# Changing a minibinder against RimM

The target is ribosome maturation factor RimM from *Clostridium novyi*.

Target sequence: MEQFLAVGKIINTHGIKGEIKVMPSTDNVERFKELNEAYIDGNIVEIEGCKFQPGKVILKIKGIDSIEDAQRLKNKYIKVSRENAATLDEDCYYEADIVGCTVYDENEKQLGNIDEIIHTGSNDVYWIKGPNELLIPAIKSVIVDIDVNNKKIIIKPLEVWQ

Starting binder: SLSEEEVKEILTRFAARTLRENVRAGRITEEEARRISREFARYSERGPYLFFIGADGSYKLIPISPDASERFIRRLARLLERRR

Backbone model:
């Protein structure tokens, strides 16, 4: 049962006081400041602090206070409840509303239709079928607009495969 | 079932093909593609990542958790076999 979504991966330690460097799975990294809890290896952890570097998030976790403690977390995923994942991404949609939508880019070029939503354990990926197959991450930097009433999705121009 | 090494290989092939196609289309230079490929290789050492690139040359790496669907990876492998 998928109750939790990966929002980042711990890629390294940061400093000597137990901070961890996280590669985020979401473009809306500022929302990490709003997280109070997360899960690592199925265990709840408390987030005490958050700061940013370009493309990275630096977290302080309660009880992780040395470089040795932080090193043990390396390569593990940070997961949140689906409810808390929605806090990191303000736009939530039911899968049934997305599958079958016609996809256009911002230049009104029709790219195809959503065939499948892929749950990667982190960000969802839309598999688009059309003249060429296209995979896109379902994130704000890619998705411009979703109009479920008209079954229409607009994305940033992404490369259509050859 | 697929091993982590097999998943990484498929994802690496997907990234490499995507980069080559974007160079061929003129959206990125060969130099940019080599830089991005080196960065991808560094992350791939730490676990499997799915690669995306936009028409403006921006790119994203999405970590694939161990719980990711084997069906998706096999579907991706079949897609890669349709083009060289």
């Amino acid at each position: 049962m998928e109750q939790f979504l990966a929002v980042g991966k711990i890629i390294n330690t940061h400093g000597i006081k137990g901070e961890i460097k996280v590669m985020p799975s979401t473009d809306n990294v500022e929302r990490f400041k709003e997280l109070n809890e997360a899960y690592i290896d199925g265990n709840i952890v408390e987030i005490e602090g958050c700061k940013f570097q370009p493309g990275k998030v630096i977290l302080k976790i309660k009880g992780i206070d040395s470089i040795e403690d932080a090193q043990r977390l390396k390569n593990k995923y940070i997961k949140v409840s689906r409810e808390n994942a929605a806090t990191l991404d303000e736009d939530c949609y039911y899968e049934a509303d997305i599958v079958g939508c016609t996809v256009y880019d911002e230049n009104e070029k029709q790219l195809g239709n959503i065939d499948e939503i892929i749950h990667t354990g982190s960000n969802d990926v839309y598999w688009i079928k059309g003249p060429n197959e296209l995979l896109i991450p379902a994130i704000k930097s890619v998705i411009v607009d979703i109009d479920v009433n008209n079954k229409k999705i607009i994305i940033k121009p992404l490369e259509v495969w050859q | 079932s697929l091993s982590e090494e097999e998943v990484k290989e498929i994802l690496t092939r997907f990234a490499a093909r995507t980069l080559r196609e974007n160079v061929r289309a003129g959206r990125i230079t060969e130099e940019e593609a080599r830089r991005i490929s080196r960065e991808f290789a560094r992350y791939s050492e730490r676990g499997p990542y799915l690669f995306f690139i936009g028409a403006d040359g921006s790119y994203k790496l999405i970590p694939i958790s161990p719980d990711a669907s084997e069906r998706f990876i096999r579907r991706l492998a079949r897609l890669l076999e349709r083009r060289r």

Every structure and outcome here is a computed prediction, and no binding has been measured.

## 1. What do Phe52Val and Arg82Lys do to the starting binder?

Predicted affinity is lower, so the starting design remains the incumbent. Phe52, on the binder's first strand, lies against target Val125, Leu135, Ile136 and Pro137, while Arg82 in its third helix forms a salt bridge with target Glu133. Valine may cover that hydrophobic patch poorly, but the model cannot place the variant reliably, and neither change is isolated.

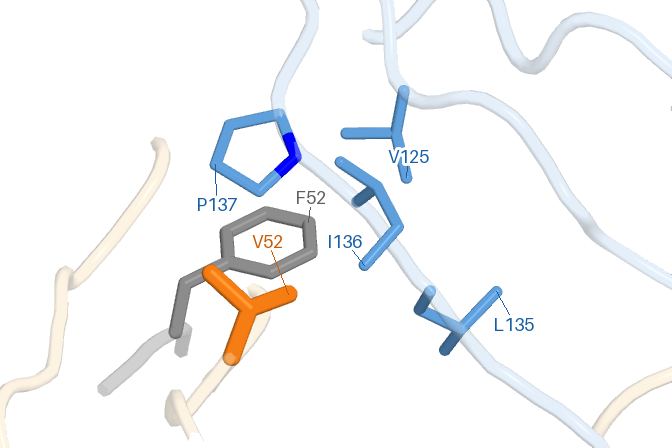
Phe52Val, with the old side chain gray, the new one orange, and target Val125, Leu135, Ile136 and Pro137 blue. The close-ups each come from a single predicted structure, whose polar contacts are dashed; the text follows the consensus of the predictions, so the two can differ.

## 2. What if Arg82Lys comes with Leu79Ala?

By the model, this variant is less likely to bind than the incumbent and is dropped. In the binder's third helix, Leu79 touches target Trp127 and Glu133, whereas alanine reaches only Trp127. Lys82 loses the bridge to Glu133, although binder Arg75 gains one, and binder Ser65 loses its hydrogen bonds to target Thr120. Both new side chains may be too short.

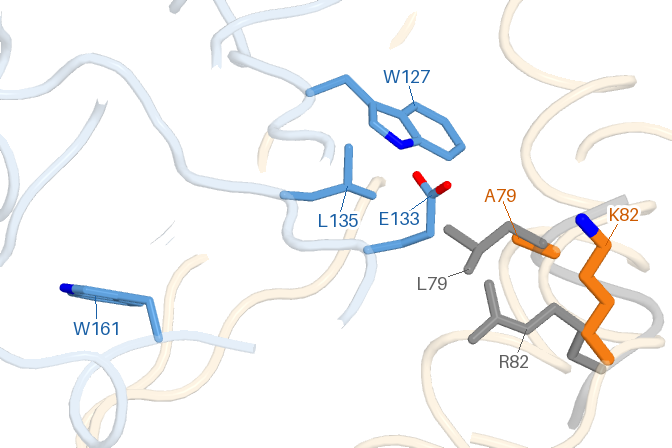
Leu79Ala and Arg82Lys with target Trp127, Glu133, Leu135 and Trp161.

## 3. How do Glu21Met and Lys60Val fare?

Predicted affinity is higher, and both changes enter the incumbent. Glu21 in the binder's first helix only grazes target Gln162, but methionine rests against it and Trp161. On the binder's second strand, Val60 gives up lysine's salt bridge to target Asp27 and contact with Ile139. The new nonpolar packing plausibly outweighs those losses, though the changes are not tested separately.

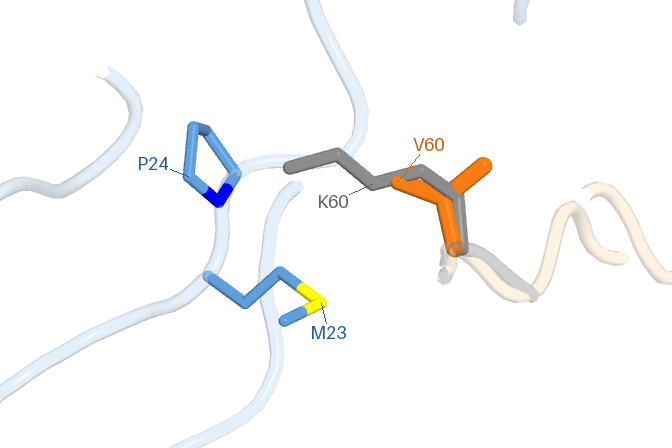
Lys60Val with target Met23 and Pro24, the old binder overlaid on the new pose.

## 4. What follows from Leu61Phe, Ile64Thr and Leu79Arg?

The incumbent stays, as predicted affinity is far lower. Binder Arg79 trades leucine's packing on target Trp127 and Glu133 for a hydrogen bond to the Gln162 backbone. The binder shifts, and its Arg75 leaves target Asp115 and Glu116 for Glu133. Binder Phe61 has no stable contact, while Thr64, in a loop, still meets target Thr120. Replacing a hydrophobic contact with a charge may contribute.

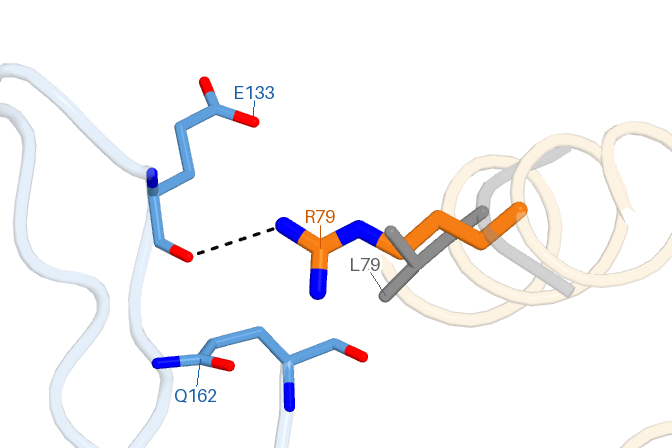
Leu79Arg with target Glu133 and Gln162, the old binder overlaid on the new pose.

## 5. What happens with Phe72His and Arg75Lys?

The pair lowers predicted affinity and is not kept. Phe72 in the binder's third helix contacts target Ile118, Trp127 and Leu135. In a shifted pose, histidine loses Leu135 and hydrogen-bonds to target Glu116. Binder Lys75 retains the bridges to target Asp115 and Glu116, so the smaller, more polar ring at 72 is a reasonable suspect.

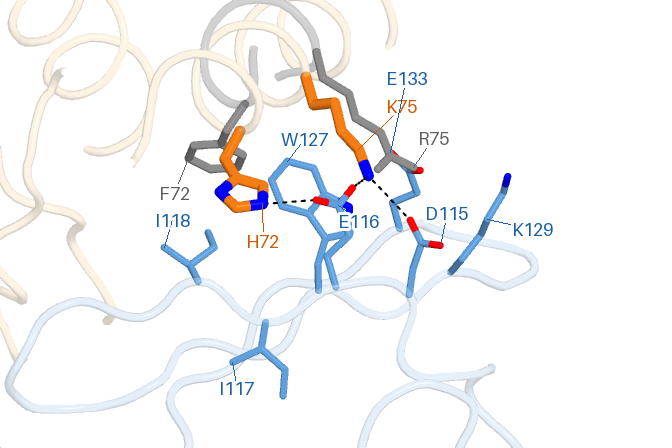
Phe72His and Arg75Lys with target residues including Asp115, Glu116, Ile118 and Trp127.

## 6. How does the model treat Ile64His and Arg84Lys?

It finds the variant much less likely to bind, and the incumbent stands. Binder Ile64 sits against target Thr120, which histidine only brushes, and neither residue at binder position 84 holds a contact. The pose moves, bringing binder Phe14 onto target Val160. The loop at 64 may prefer an aliphatic side chain.

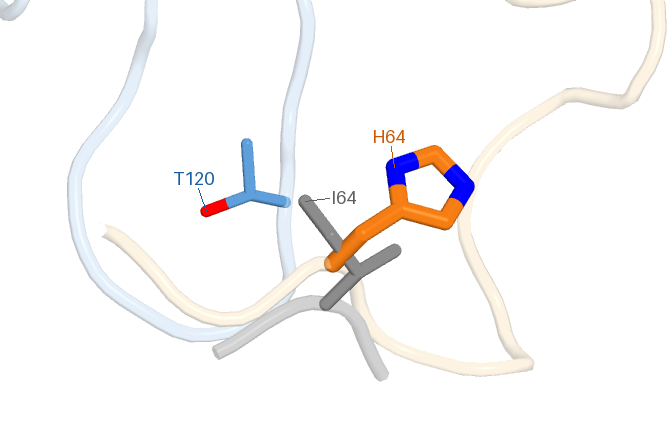
Ile64His with target Thr120.

## 7. What comes of Met21Leu, Tyr49Trp and Arg71Asn?

Predicted affinity is about the same, and the incumbent is retained. Binder Leu21 keeps target Trp161 but not Gln162, and Trp49 on the first strand newly reaches target Lys9 and Met23. Binder Arg46 and Leu80 also gain contacts, but Asn71 loses arginine's bridge to target Glu116. Gains and losses may cancel.

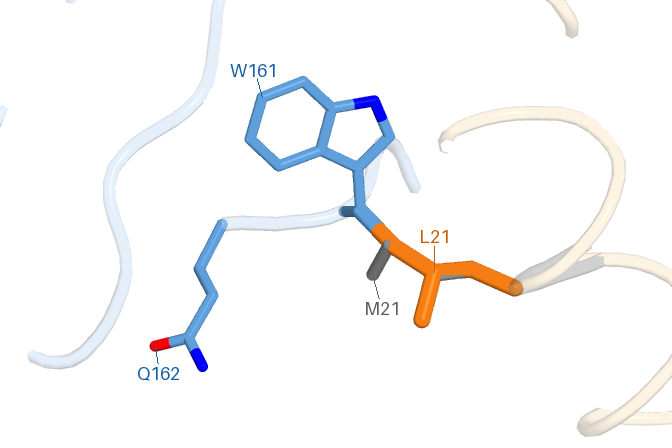
Met21Leu with target Trp161 and Gln162, the old binder overlaid on the new pose.

## 8. What about Ala41Glu and Tyr49Thr?

Binding is less likely by the model, so neither is adopted. These positions, in the binder's second helix and first strand, have no consistent target contact before or after. The pose shifts, but the contacts do not explain the result.

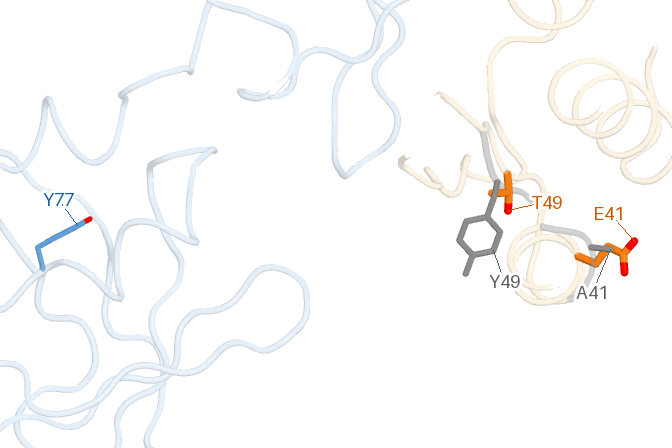
Ala41Glu and Tyr49Thr with target Tyr77.

## 9. Where do Arg17Ser, Glu39Lys and Leu76Trp lead?

They give far lower predicted affinity and are discarded. Leu76 in the binder's third helix rests on target Trp127. Tryptophan loses that contact, as does binder Leu79 in the altered pose. Binder Ser17 drops a faint touch on target Gln162, and position 39 has no lasting contact either way. Bulk at 76 may disturb how the helix sits.

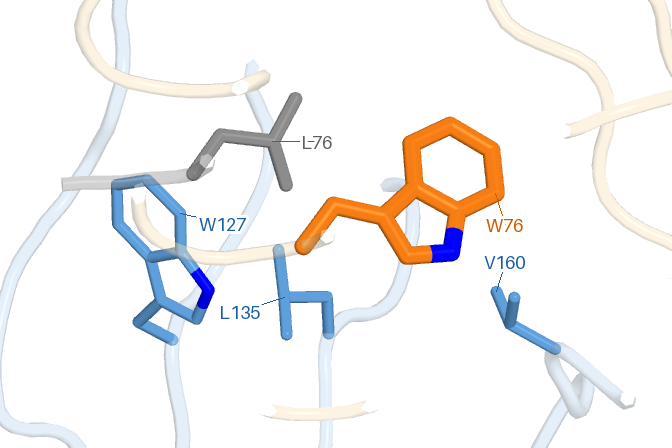
Leu76Trp with target Trp127, Leu135 and Val160.

## 10. What is the effect of Phe14Tyr and Ile62Glu?

Predicted affinity falls sharply, leaving the incumbent in place. Ile62 on the binder's second strand lies against target Thr120 and Asn123. Glutamate adds hydrogen bonds to target Ser122 and Asn123 but leaves Thr120. As the binder moves, its residue 14 swaps target Trp161 for Val160. The new bonds may not repay the lost packing and the cost of stripping water from a charge.

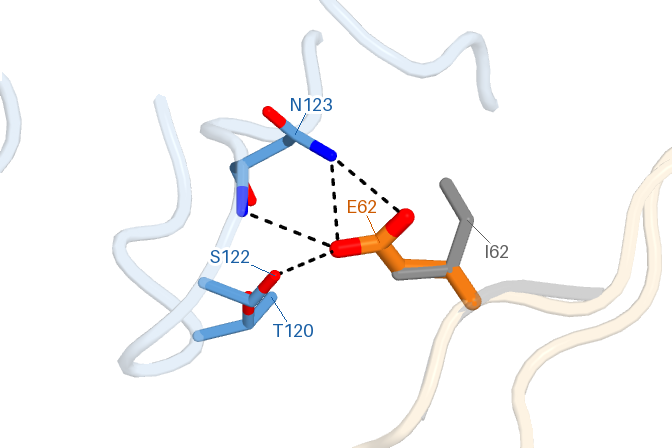
Ile62Glu with target Thr120, Ser122 and Asn123, the old binder overlaid on the new pose.

## 11. How do Gly54Leu, Ile62Thr and Arg83Leu compare with the incumbent?

This design is more likely to bind, by the model, and becomes the incumbent. Binder Thr62 keeps the packing on target Thr120 and Asn123 and adds a hydrogen bond to Asn123, suggesting that a small, neutral polar group suits this loop. Binder Leu54 skims target Ser141 and Val142, Leu83 has no stable contact, and Ile64 loosens from target Thr120 as the pose shifts. No single change can take the credit.

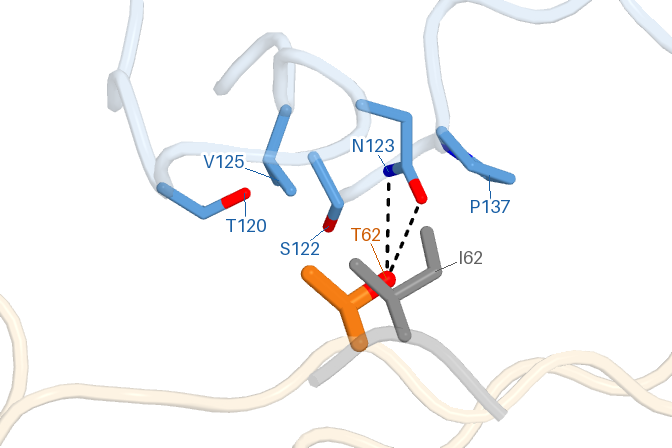
Ile62Thr with target Thr120, Ser122, Asn123, Val125 and Pro137.

## 12. What do Asn22Trp, Leu76Tyr and Arg82Tyr bring?

Predicted affinity is far lower, and none is carried forward. In the incumbent, Asn22 hydrogen-bonds to the backbone of target Val160, Leu76 meets target Trp127, and Arg82 pairs with target Glu133. The variant has no dependable pose, so crowding by the rings and loss of the charge are only possible explanations.

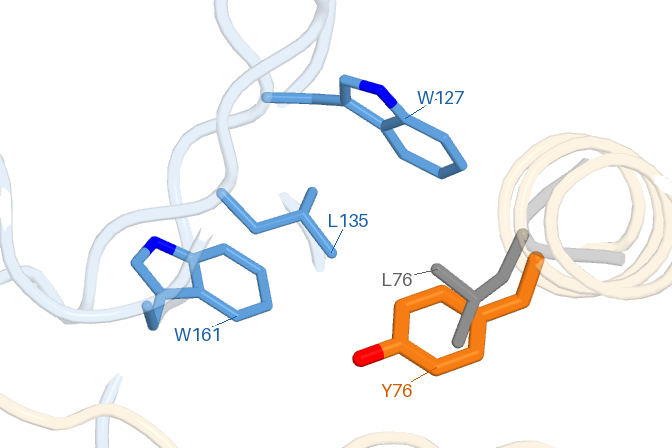
Leu76Tyr with target Trp127, Leu135 and Trp161.

## 13. What results from Ile64Leu and Ser69Asn?

Together they raise predicted affinity, making a new incumbent. Binder Ser69 has no consistent partner, but the longer asparagine reaches from its loop to hydrogen-bond with the backbone of target His119. Binder residue 64 still only grazes target Thr120. Binder Pro63 gains target Ser122, while Met21 and Leu76 lose target Gln162 and Trp127, respectively. The new hydrogen bond may help, though it is not isolated.

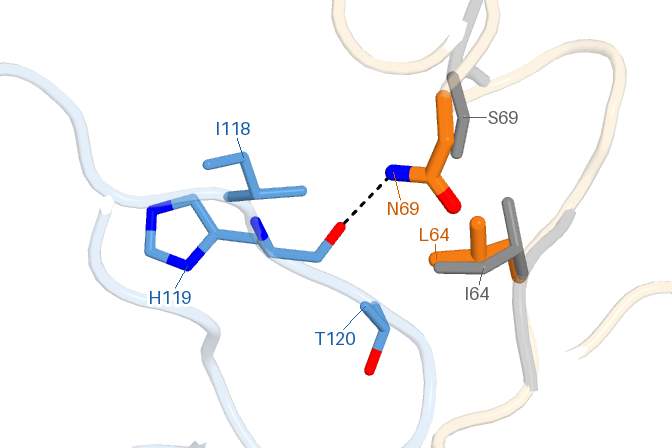
Ile64Leu and Ser69Asn with target Ile118, His119 and Thr120, the old binder overlaid on the new pose.

## 14. How do Leu61Asn, Arg75Tyr and Arg82Tyr play out?

The model rates binding much less likely, so the incumbent holds. Binder Arg75 bridges target Asp115, Glu116 and Glu133 and lies on Trp127. Binder Arg82 also pairs with Glu133, while Leu61 has no regular target partner. The variant cannot be placed with confidence, perhaps because neutral tyrosines cannot replace those charges.

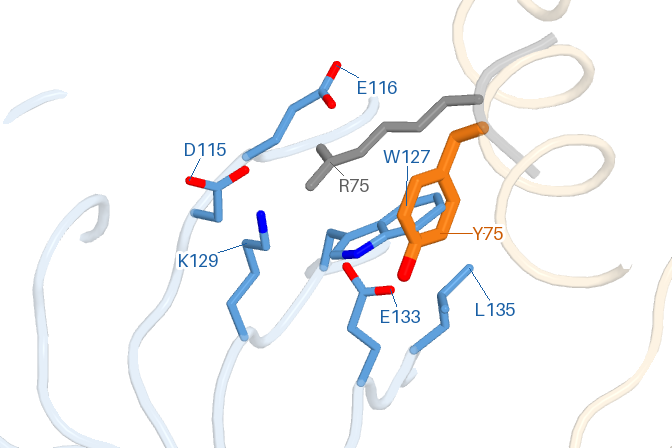
Arg75Tyr with target residues including Asp115, Glu116, Trp127 and Glu133, the variant overlaid on the earlier pose.

## 15. What happens with Ile53Lys, Ala55Ile and Arg75Met?

Predicted affinity is much lower, and the set is rejected. Binder Ile53 and Ala55 lightly touch target Glu159 and Pro157, respectively. Methionine at 75 is long but cannot form arginine's salt bridges, a possible cause, although no reliable pose shows the new contacts.

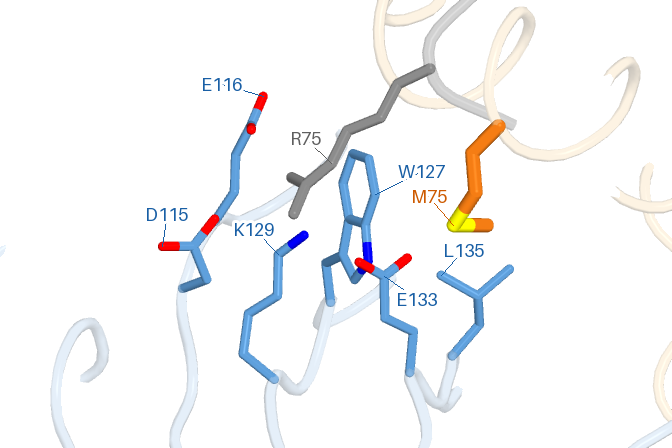
Arg75Met with target Asp115, Glu116, Trp127, Lys129, Glu133 and Leu135.

## 16. What do Ala55Ile and Arg75Met do without Ile53Lys?

Predicted affinity is again far lower than that of the incumbent, which stays. The pose remains uncertain, so Ile53Lys is not needed for the drop. Losing the charge at binder position 75 fits both this result and trial 14, but Ala55Ile could also contribute.

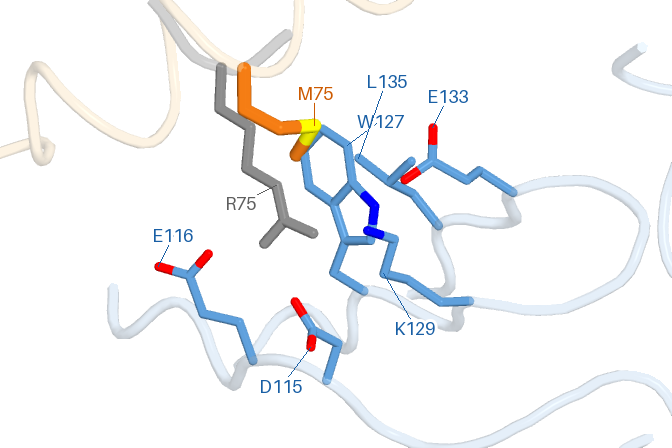
Arg75Met with target residues including Asp115, Glu116, Trp127 and Glu133, the variant overlaid on the earlier pose.

## The resulting design

The best design comes from trial 13, with far higher predicted affinity than the start and a confidently modelled interface. It carries Glu21Met, Gly54Leu, Lys60Val, Ile62Thr, Ile64Leu, Ser69Asn and Arg83Leu.

Final binder: SLSEEEVKEILTRFAARTLRMNVRAGRITEEEARRISREFARYSERGPYLFFILADGSYVLTPLSPDANERFIRRLARLLERLR

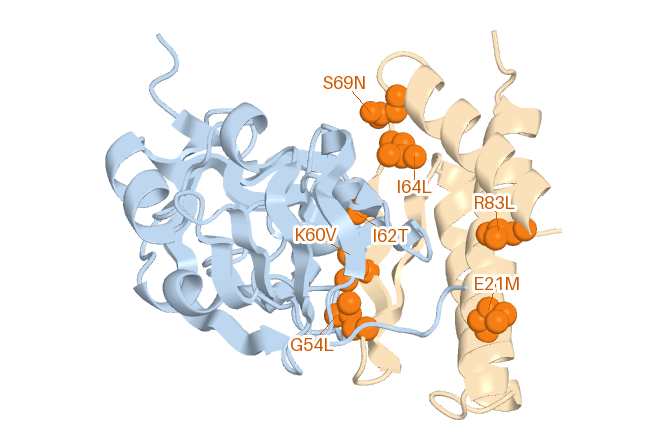
The whole final complex, with the target pale blue, the binder pale orange, and side chains that differ from the start as orange spheres.

## What RimM wants from a binder

The predictions favor a hydrophobic center, with binder Leu50 and Phe52 on the target patch around Val125, and binder Phe72 and Leu79 around target Trp127. Nonpolar side chains at binder positions 14, 21, 79 and 83 gather around target Trp161.

Beside this center, they favor arginines at binder positions 71, 75 and 82, facing the acidic cluster of target Asp115, Glu116 and Glu133. Neutral polar side chains, binder Thr62 and Asn69, suit the target loop from His119 to Asn123, and binder position 64 does best when aliphatic.

The predictions disfavor smaller or more polar residues at binder positions 52, 72 and 79, aromatic bulk at 76, a negative charge at 62, and replacing arginine at 75 or 82. Every trial combines changes, so each of these preferences is an inference.